Engineer: The target is bacterial 6-carboxy-5,6,7,8-tetrahydropterin synthase: MSRVKLSRTEFIDAGHFIPGHPKCGRPHGHTYRVDVTIERELESDMLLEFGEFKRRVWDVLARYDHVMLNEVMDAVPTVENIAIALHRELKRVLPGFKVTVRVFEGVRKWAEYSDD

The starting antibody Fv, with each chain numbered sequentially, is: VH: QVQLEQSGAEVKKPGSSVKVSCKASGPILSHYGISWVRQAPGQGLEWMGRIFPFYGYPNYAQKFQGRVTFTADKSTATSYMELRSLKSEDTAVYYCARSLLVEFQTIMDVWGLGTTVTVSS VL: DIVMTQSPLSLPVIPGEPASISCRSSQSLLRTSVQNALDWYLQKPGQSPQLLIYLASDRFSGVPDRFSGSGSGTDFTLTISRVEAEDVGVYYCLQTFQILAKTFGGGTKLEIK

A model of the two together, with the target as the first chain:
């Protein structure tokens, strides 16, 4: 019954704009903090080795780093849509885990998306 | 279920414009997209671009840049495609399709029945 | 823009037999180590197109399991394990790697012998 969470914090630098938004309507850049948490019952001494965990996370994140998000996502890149998209893509590279993604815009504002 | 109702067939002269409407009915998810795809007689499908109606945020395939405009009226759930400076090769069936976000992309999961536009002199 | 090339152009089949349709892209559609930005559509005679497969291998809701997608990078295949009469129509692949410049393949017409 030993369910364990393992988490990594990663950073990407990306631009975005939110069409029609009074503050975010023009292109501008952010450093996004992305917290990726995996959870499963512990069957050995590790859920996943941290180097391999990082590699799998960056397999997804690399497409979002140093880009204009509006050009790599077929959605308006709100922090909510970014979290949902990253979660779904991370599920493909982290099979067998419950995955939670929290995306920060700045220090205090974040959106989180997780498995049901 | 969600349905997309398109405006009726049009016959146009070269050099004129056409504006096709696409009205969504039924339960509609917020933040959906509307894509436009055309098909010339006996030919394949050609992606023209898409709009996110809630934001009024269009994108156009390069071939149509400068000749096409996508707009939307959120209050009536109706999107519009206007194609200007019509040529005979613009004769086609024009489809609208609802686009839902799946990971980084959208899928075109619901399609209108198409609007036939005929350009002839 | 990414060019999508489909083969064969026409595919006559006998009902009950398998069919395979090929789609090749001018550049890789691989977005991650496992994710390919390719969708498959079917347009039955006189109908609007309908989605079959997205992201190379994921079957859309309600699509029979005799349809499957495979391939990676530049080469993709749609397979029908046992063709039925209702499967006739034109099959199109669509690359979504360039989300602002999506392009369809030229189509493959599946018809009954």
């Amino acid at each position: 019954m030993s369910r364990v969470k393992l988490s990594r914090t990663e950073f990407i630098d990306a631009g975005h704009f939110i069409p029609g938004h009074p503050k975010c309507g023009r292109p501008h850049g952010h450093t996004y903090r992305v917290d990726v948490t995996i959870e499963r019952e512990l069957e050995s001494d590790m859920l996943l080795e941290f180097g391999e965990f990082k590699r799998r996370v960056w397999d997804v994140l690399a497409r979002y780093d140093h880009v204009m998000l509006n050009e790599v996502m077929d959605a308006v890149p709100t922090v909510e849509n970014i979290a949902i998209a990253l979660h779904r893509e991370l599920k493909r590279v982290l099979p067998g885990f419950k995955v939670t993604v929290r995306v920060f815009e700045g220090v205090r504002k974040w959106a989180e998306y997780s498995d049901d | 279920q969600v349905q997309l109702e398109q405006s009726g067939a049009e016959v146009k002269k070269p050099g004129s414009s056409v504006k096709v409407s696409c009205k969504a009915s039924g339960p509609i998810l917020s933040h959906y997209g509307i894509s436009w795809v055309r098909q010339a007689p006996g030919q394949g499908l050609e992606w023209m671009g898409r709009i996110f109606p809630f934001y009024g945020y269009p994108n156009y395939a390069q071939k149509f840049q400068g000749r096409v405009t996508f707009t939307a009226d959120k209050s009536t759930a109706t999107s519009y495609m206007e194609l200007r400076s019509l040529k005979s090769e613009d004769t086609a069936v024009y489809y609208c399709a609802r686009s839902l976000l799946v990971e980084f992309q959208t899928i075109m999961d619901v399609w209108g029945l198409g609007t036939t536009v005929t350009v002839s002199s | 823009d990414i060019v999508m090339t489909q083969s064969p152009l026409s595919l006559p089949v006998i009902p009950g037999e398998p069919a395979s349709i090929s789609c090749r892209s001018s550049q890789s559609l691989l977005r991650t180590s496992v994710q390919n930005a390719l969708d498959w559509y079917l347009q039955k005679p006189g109908q609007s197109p309908q989605l079959l497969i997205y992201l190379a291998s994921d079957r859309f809701s309600g699509v029979p399991d005799r349809f499957s997608g495979s391939g990676s990078g530049t080469d993709f295949t749609l397979t029908i394990s046992r063709v039925e009469a209702e499967d006739v129509g034109v099959y199109y692949c669509l690359q979504t790697f360039q989300i602002l410049a999506k392009t369809f393949g030229g189509g493959t017409k599946l018809e009954i012998k």

Analyst: All structures and binding effects here come from computation, not measurement.

Engineer: Light D58, in CDR-L2, forms a salt bridge with target R92. Should the D58W variant bind worse than the starting design, our reference?

Analyst: Yes, it is predicted to be far worse, with no reliable bound structure. Tryptophan removes the negative charge and adds bulk, and either could be responsible.

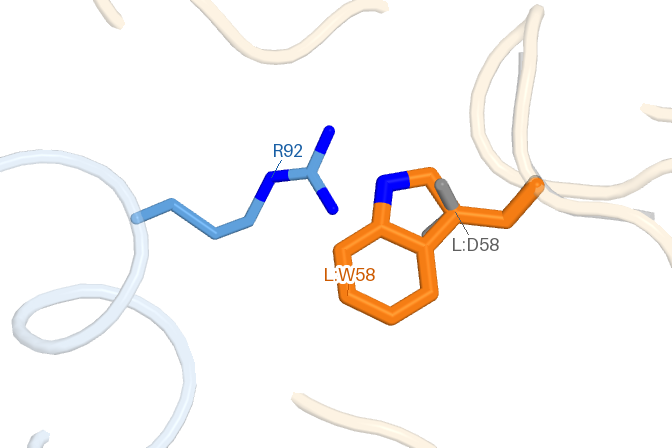
Light D58W near target R92, with the old side chain gray, the new one orange and the target blue. Only one of the repeated predictions is pictured each time, with dashes for its possible hydrogen bonds; some don't hold up in repeat predictions, and the text doesn't count them.

Engineer: Heavy Q105, in CDR-H3, only grazes target D74. How is binding affected by Q105T?

Analyst: It isn't, really, in the prediction. Threonine also just brushes D74, so this side chain probably contributes little. The reference stays.

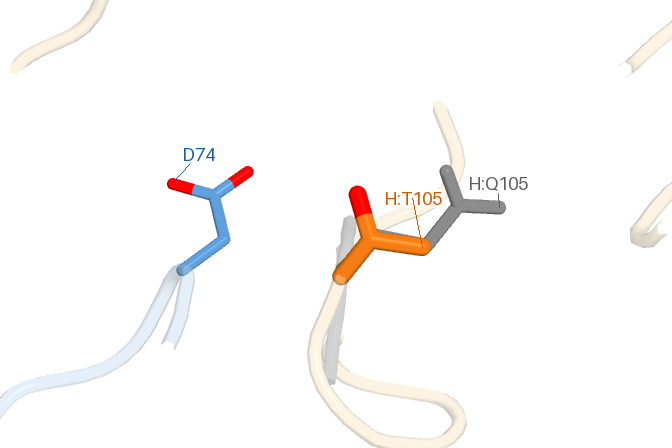
Heavy Q105T beside target D74.

Engineer: Light F97, in CDR-L3, rests against target R63. If F97Y were made, would binding suffer?

Analyst: No, it should hold steady. Tyrosine makes only faint contact with R63, suggesting that this packing is dispensable. We keep phenylalanine.

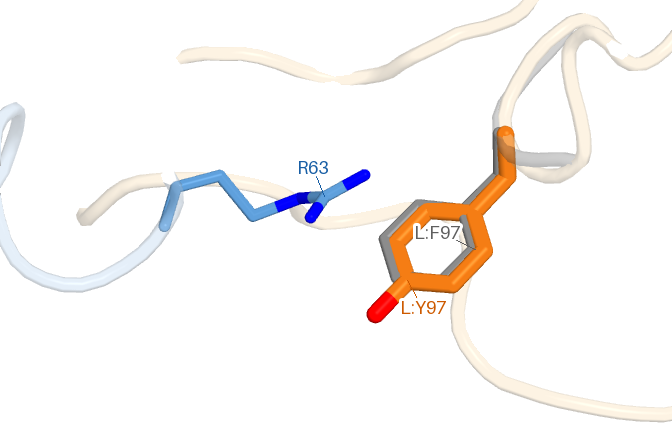
Light F97Y beside target R63.

Engineer: Back to light D58 and its salt bridge with target R92. Any binding penalty from D58N?

Analyst: Yes, a large predicted penalty, again without a dependable bound structure. Asparagine is nearly the size of aspartate but neutral, so the lost charge is the likeliest explanation for both mutations here.

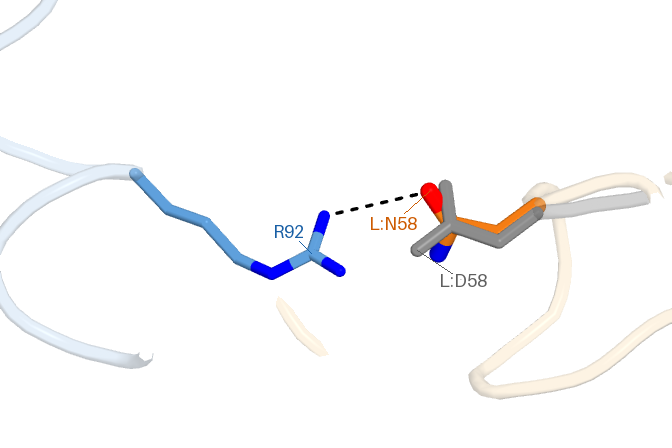
Light D58N near target R92.

Engineer: Light S33, in CDR-L1, hydrogen-bonds to target D59 through both backbone and side chain. Should S33R bind worse than the reference?

Analyst: Yes, the prediction is worse. Arginine forms a salt bridge with D59 but approaches the positive target R55. Light T32 loses its packing, and light R31 its bond to the backbone of target V72. Repulsion and a disturbed loop seem to outweigh the bridge and some added CDR-H3 packing.

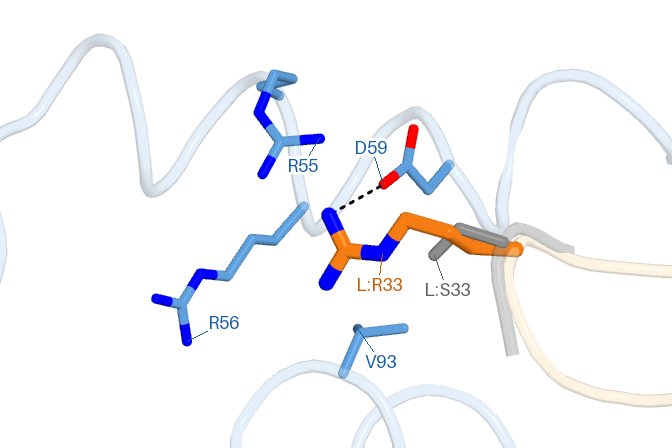
Light S33R among target R55, R56, D59 and V93.

Engineer: Heavy Y55, in CDR-H2, lies against target V76. What does Y55F do to binding?

Analyst: Very little is predicted. Phenylalanine keeps V76 and adds target I18, while heavy Y57 gains a hydrogen bond to target N70. The hydroxyl at heavy 55 appears optional, but the reference is unchanged.

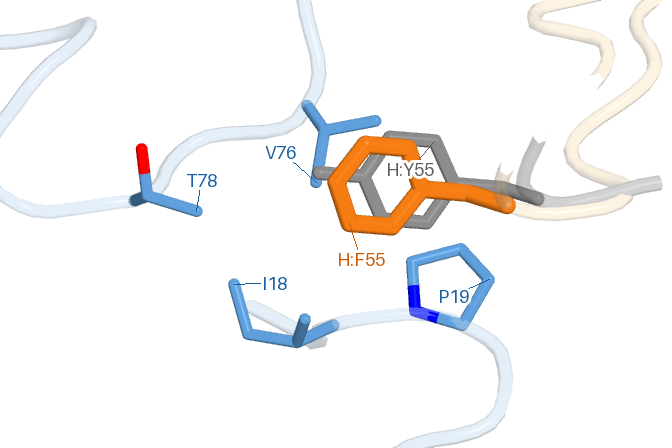
Heavy Y55F with target I18, P19, V76 and T78.

Engineer: Light R31, in CDR-L1, lies against target R63 despite their like charges. It also hydrogen-bonds to target Y64 and the V72 backbone, and forms a salt bridge with E89. Would binding suffer with R31F?

Analyst: Yes, it is expected to suffer. Phenylalanine contacts R63 and E89, but its ring cannot replace those polar bonds. That probably costs more than relieving the repulsion saves.

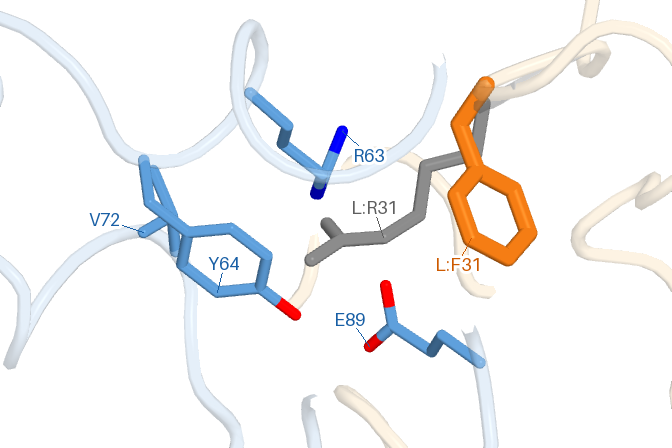
Light R31F with target R63, Y64, V72 and E89.

Engineer: Next in that loop, light T32 sits against target D59 and V60. Is there a penalty for T32A?

Analyst: Yes, a predicted penalty. Alanine hardly reaches either residue. Light R31 also loses its bond to target V72, and light S33 its backbone bond to D59, so threonine may help position its neighbors.

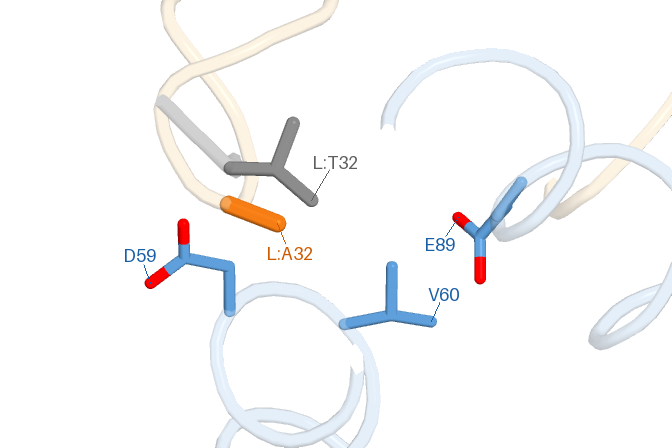
Light T32A with target D59, V60 and E89.

Engineer: Light V34, also in CDR-L1, contacts target R92. Should V34Y bind worse than the reference?

Analyst: Yes, it is modelled as worse. Tyrosine reaches target V93 as well as R92, but light R31 loses its bond to target V72. The larger ring may nudge the loop out of place.

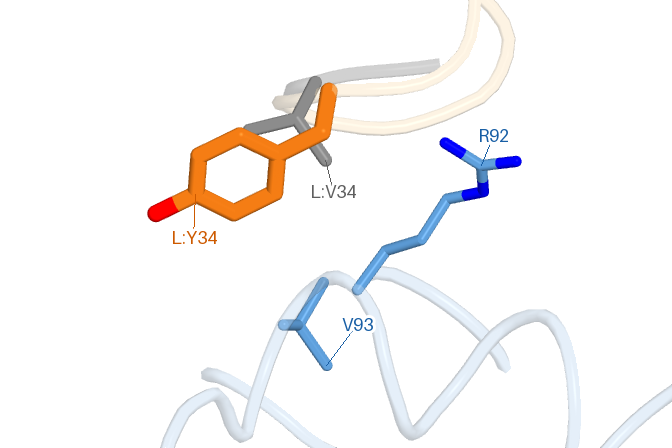
Light V34Y beside target R92 and V93.

Engineer: Heavy F52, in CDR-H2, covers target D74 and A75. How does F52K affect binding?

Analyst: Very negatively, by prediction, and no trustworthy complex emerges. Lysine might seem a match for D74, but heavy R50 and light K102 already pair with that charge. Flat, nonpolar packing is probably what this spot needs.

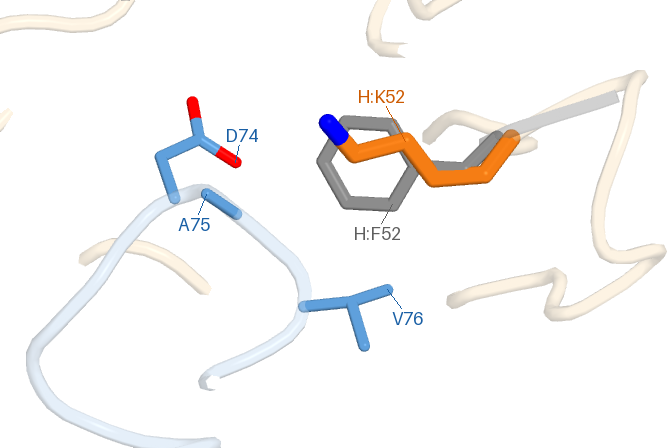
Heavy F52K, laid onto the earlier design's pose, with target D74, A75 and V76.

Engineer: Light L100, in CDR-L3, leans on target E71. If we made L100R, would binding suffer?

Analyst: No, predicted binding stays about level. Arginine scarcely meets E71 and forms no salt bridge, so opposite charge alone seems insufficient. The reference stands.

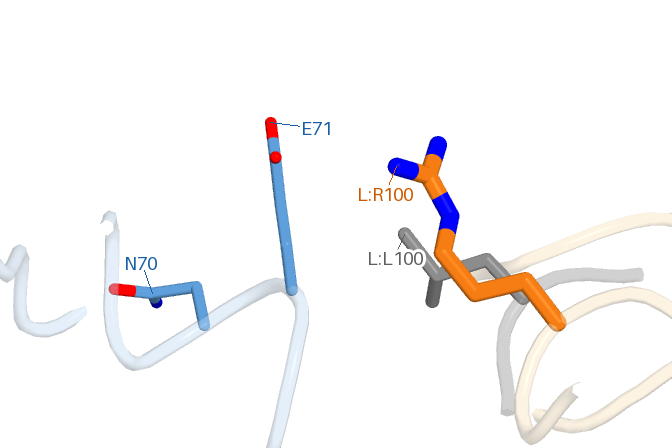
Light L100R near target N70 and E71.

Engineer: Heavy F104, in CDR-H3, contacts target E89 and makes a backbone-to-backbone hydrogen bond with D74. Any penalty from F104I?

Analyst: Yes, a severe one is predicted, with no credible bound arrangement. Isoleucine is still hydrophobic, but it is shorter and branches near the backbone. It may fill the space poorly or strain the bond to D74.

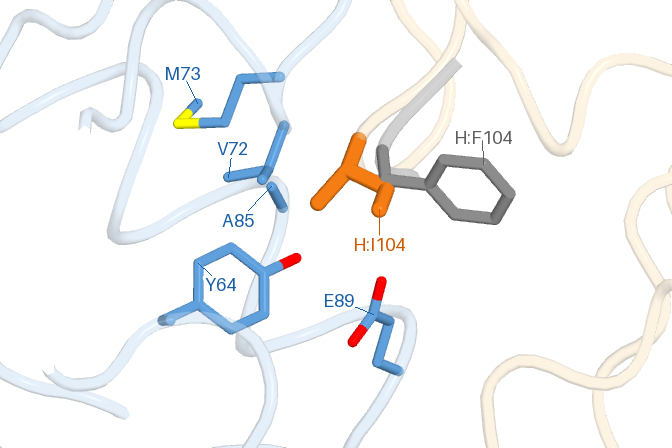
Heavy F104I among target Y64, V72, M73, A85 and E89.

Engineer: Returning to light L100, against target E71, should L100H bind worse than the reference?

Analyst: No, it should bind better, and it becomes the new reference. Histidine keeps the packing and adds a hydrogen bond to E71, a combination neither leucine nor arginine achieves. That likely explains the gain, even though light R31 loses its salt bridge with target E89 and light F97 leaves target R63.

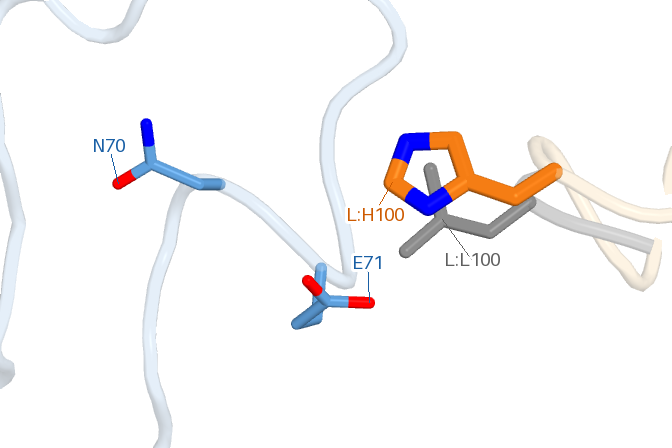
Light L100H near target N70 and E71.

Engineer: With H100 in place, light T32 still touches target D59 and V60. How is binding affected by T32N?

Analyst: Negatively, according to the prediction. Asparagine keeps D59 but loses V60, although light F97 regains target R63. Taken with alanine, this suggests that threonine's branched shape and methyl group suit the nonpolar V60.

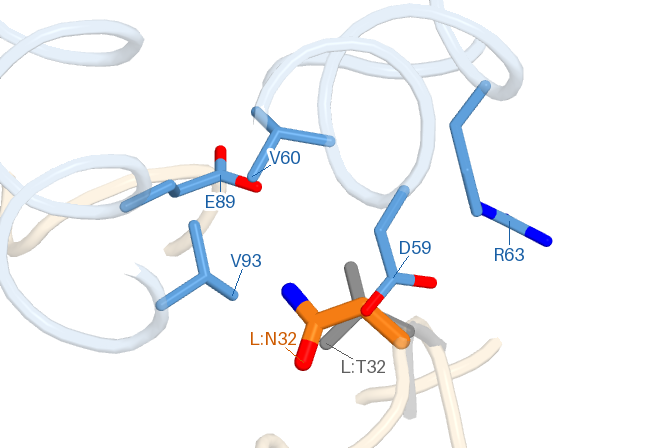
Light T32N with target D59, V60, R63, E89 and V93.

Engineer: Heavy Y57, in CDR-H2, lies against target F17 and P19. Would Y57F hurt binding?

Analyst: Yes, computed binding weakens. Phenylalanine retains both contacts, so they don't explain the loss. We keep tyrosine.

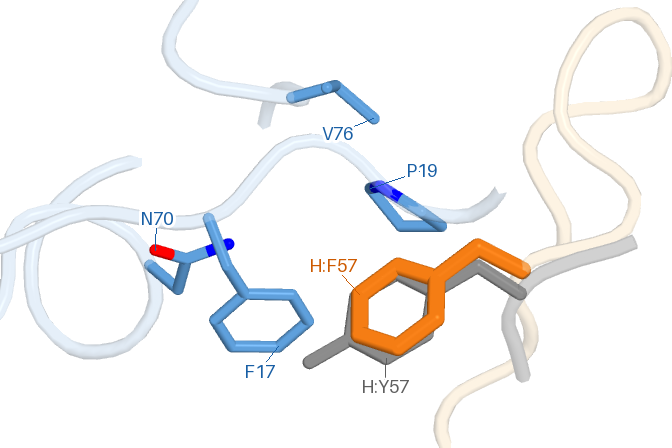
Heavy Y57F with target F17, P19, N70 and V76.

Engineer: In the current reference, light R31 is left pressed against the like-charged target R63. Any binding penalty from R31W?

Analyst: None; it is a predicted bonus, and this variant becomes the reference. Tryptophan nestles against target R63 and V72 and hydrogen-bonds to Y64 and E89, while its backbone bonds to R63. Heavy F104 gains packing with target Y64 and M73, and heavy V102 a backbone bond to target R88. Heavy T106 loses its backbone bond to target D74, and light T32 its contact with target D59.

Both tryptophan and phenylalanine remove the repulsion, but only tryptophan has a ring NH to donate a hydrogen bond. That may explain the difference, though phenylalanine is only tried without H100.

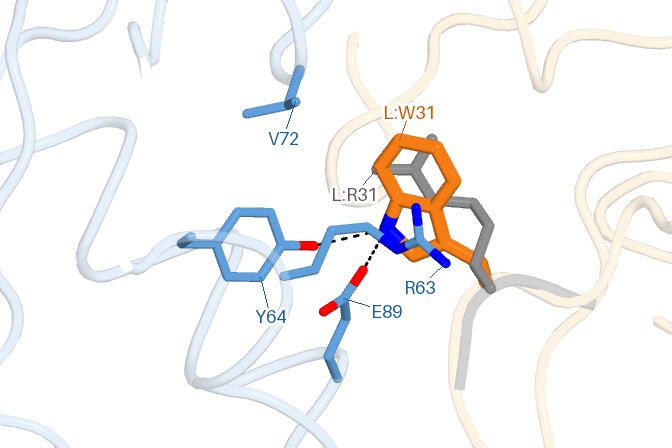
Light R31W with target R63, Y64, V72 and E89.

Engineer: Which design is best overall?

Analyst: The one carrying light L100H and light R31W. It is predicted to bind far better than the start, with a confidently modelled interface. Its sequence is: VH: QVQLEQSGAEVKKPGSSVKVSCKASGPILSHYGISWVRQAPGQGLEWMGRIFPFYGYPNYAQKFQGRVTFTADKSTATSYMELRSLKSEDTAVYYCARSLLVEFQTIMDVWGLGTTVTVSS VL: DIVMTQSPLSLPVIPGEPASISCRSSQSLLWTSVQNALDWYLQKPGQSPQLLIYLASDRFSGVPDRFSGSGSGTDFTLTISRVEAEDVGVYYCLQTFQIHAKTFGGGTKLEIK

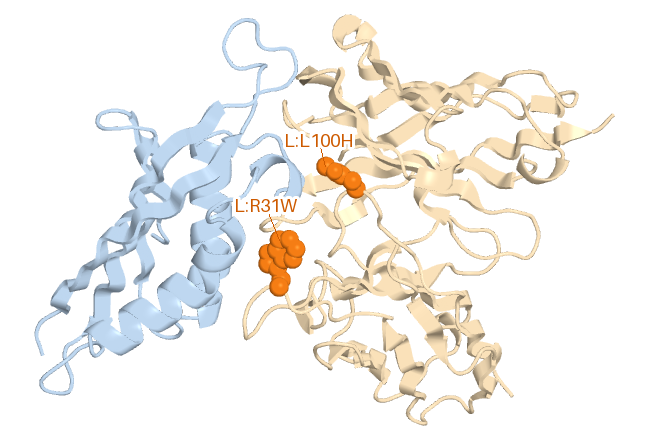
The final complex, with the target pale blue, the binder pale orange and the side chains that differ from the start as orange spheres.

Engineer: What does this target want from a binder?

Analyst: The predictions favor an acidic side chain at light 58 facing target R92, and phenylalanines at heavy 52 and 104. F52 covers target D74 and A75, while F104 fits among target Y64, M73, A85, L86 and E89. In the modelled complex, target D74 is also held by heavy R50, heavy T106 and light K102.

They also favor rings that both pack and hydrogen-bond: tryptophan at light 31, between target R63, Y64, V72 and E89, and histidine at light 100, against target E71. Light 32 to 34 do best with their compact threonine, serine and valine, and heavy 57 with tyrosine. Heavy 55, heavy 105 and light 97 tolerate the modest changes tried.

They argue against neutralizing light 58, swapping either key phenylalanine for a nonaromatic side chain, or putting bulk at light 33 or 34. An added positive charge near a target acid brings no predicted gain in any of the places tried.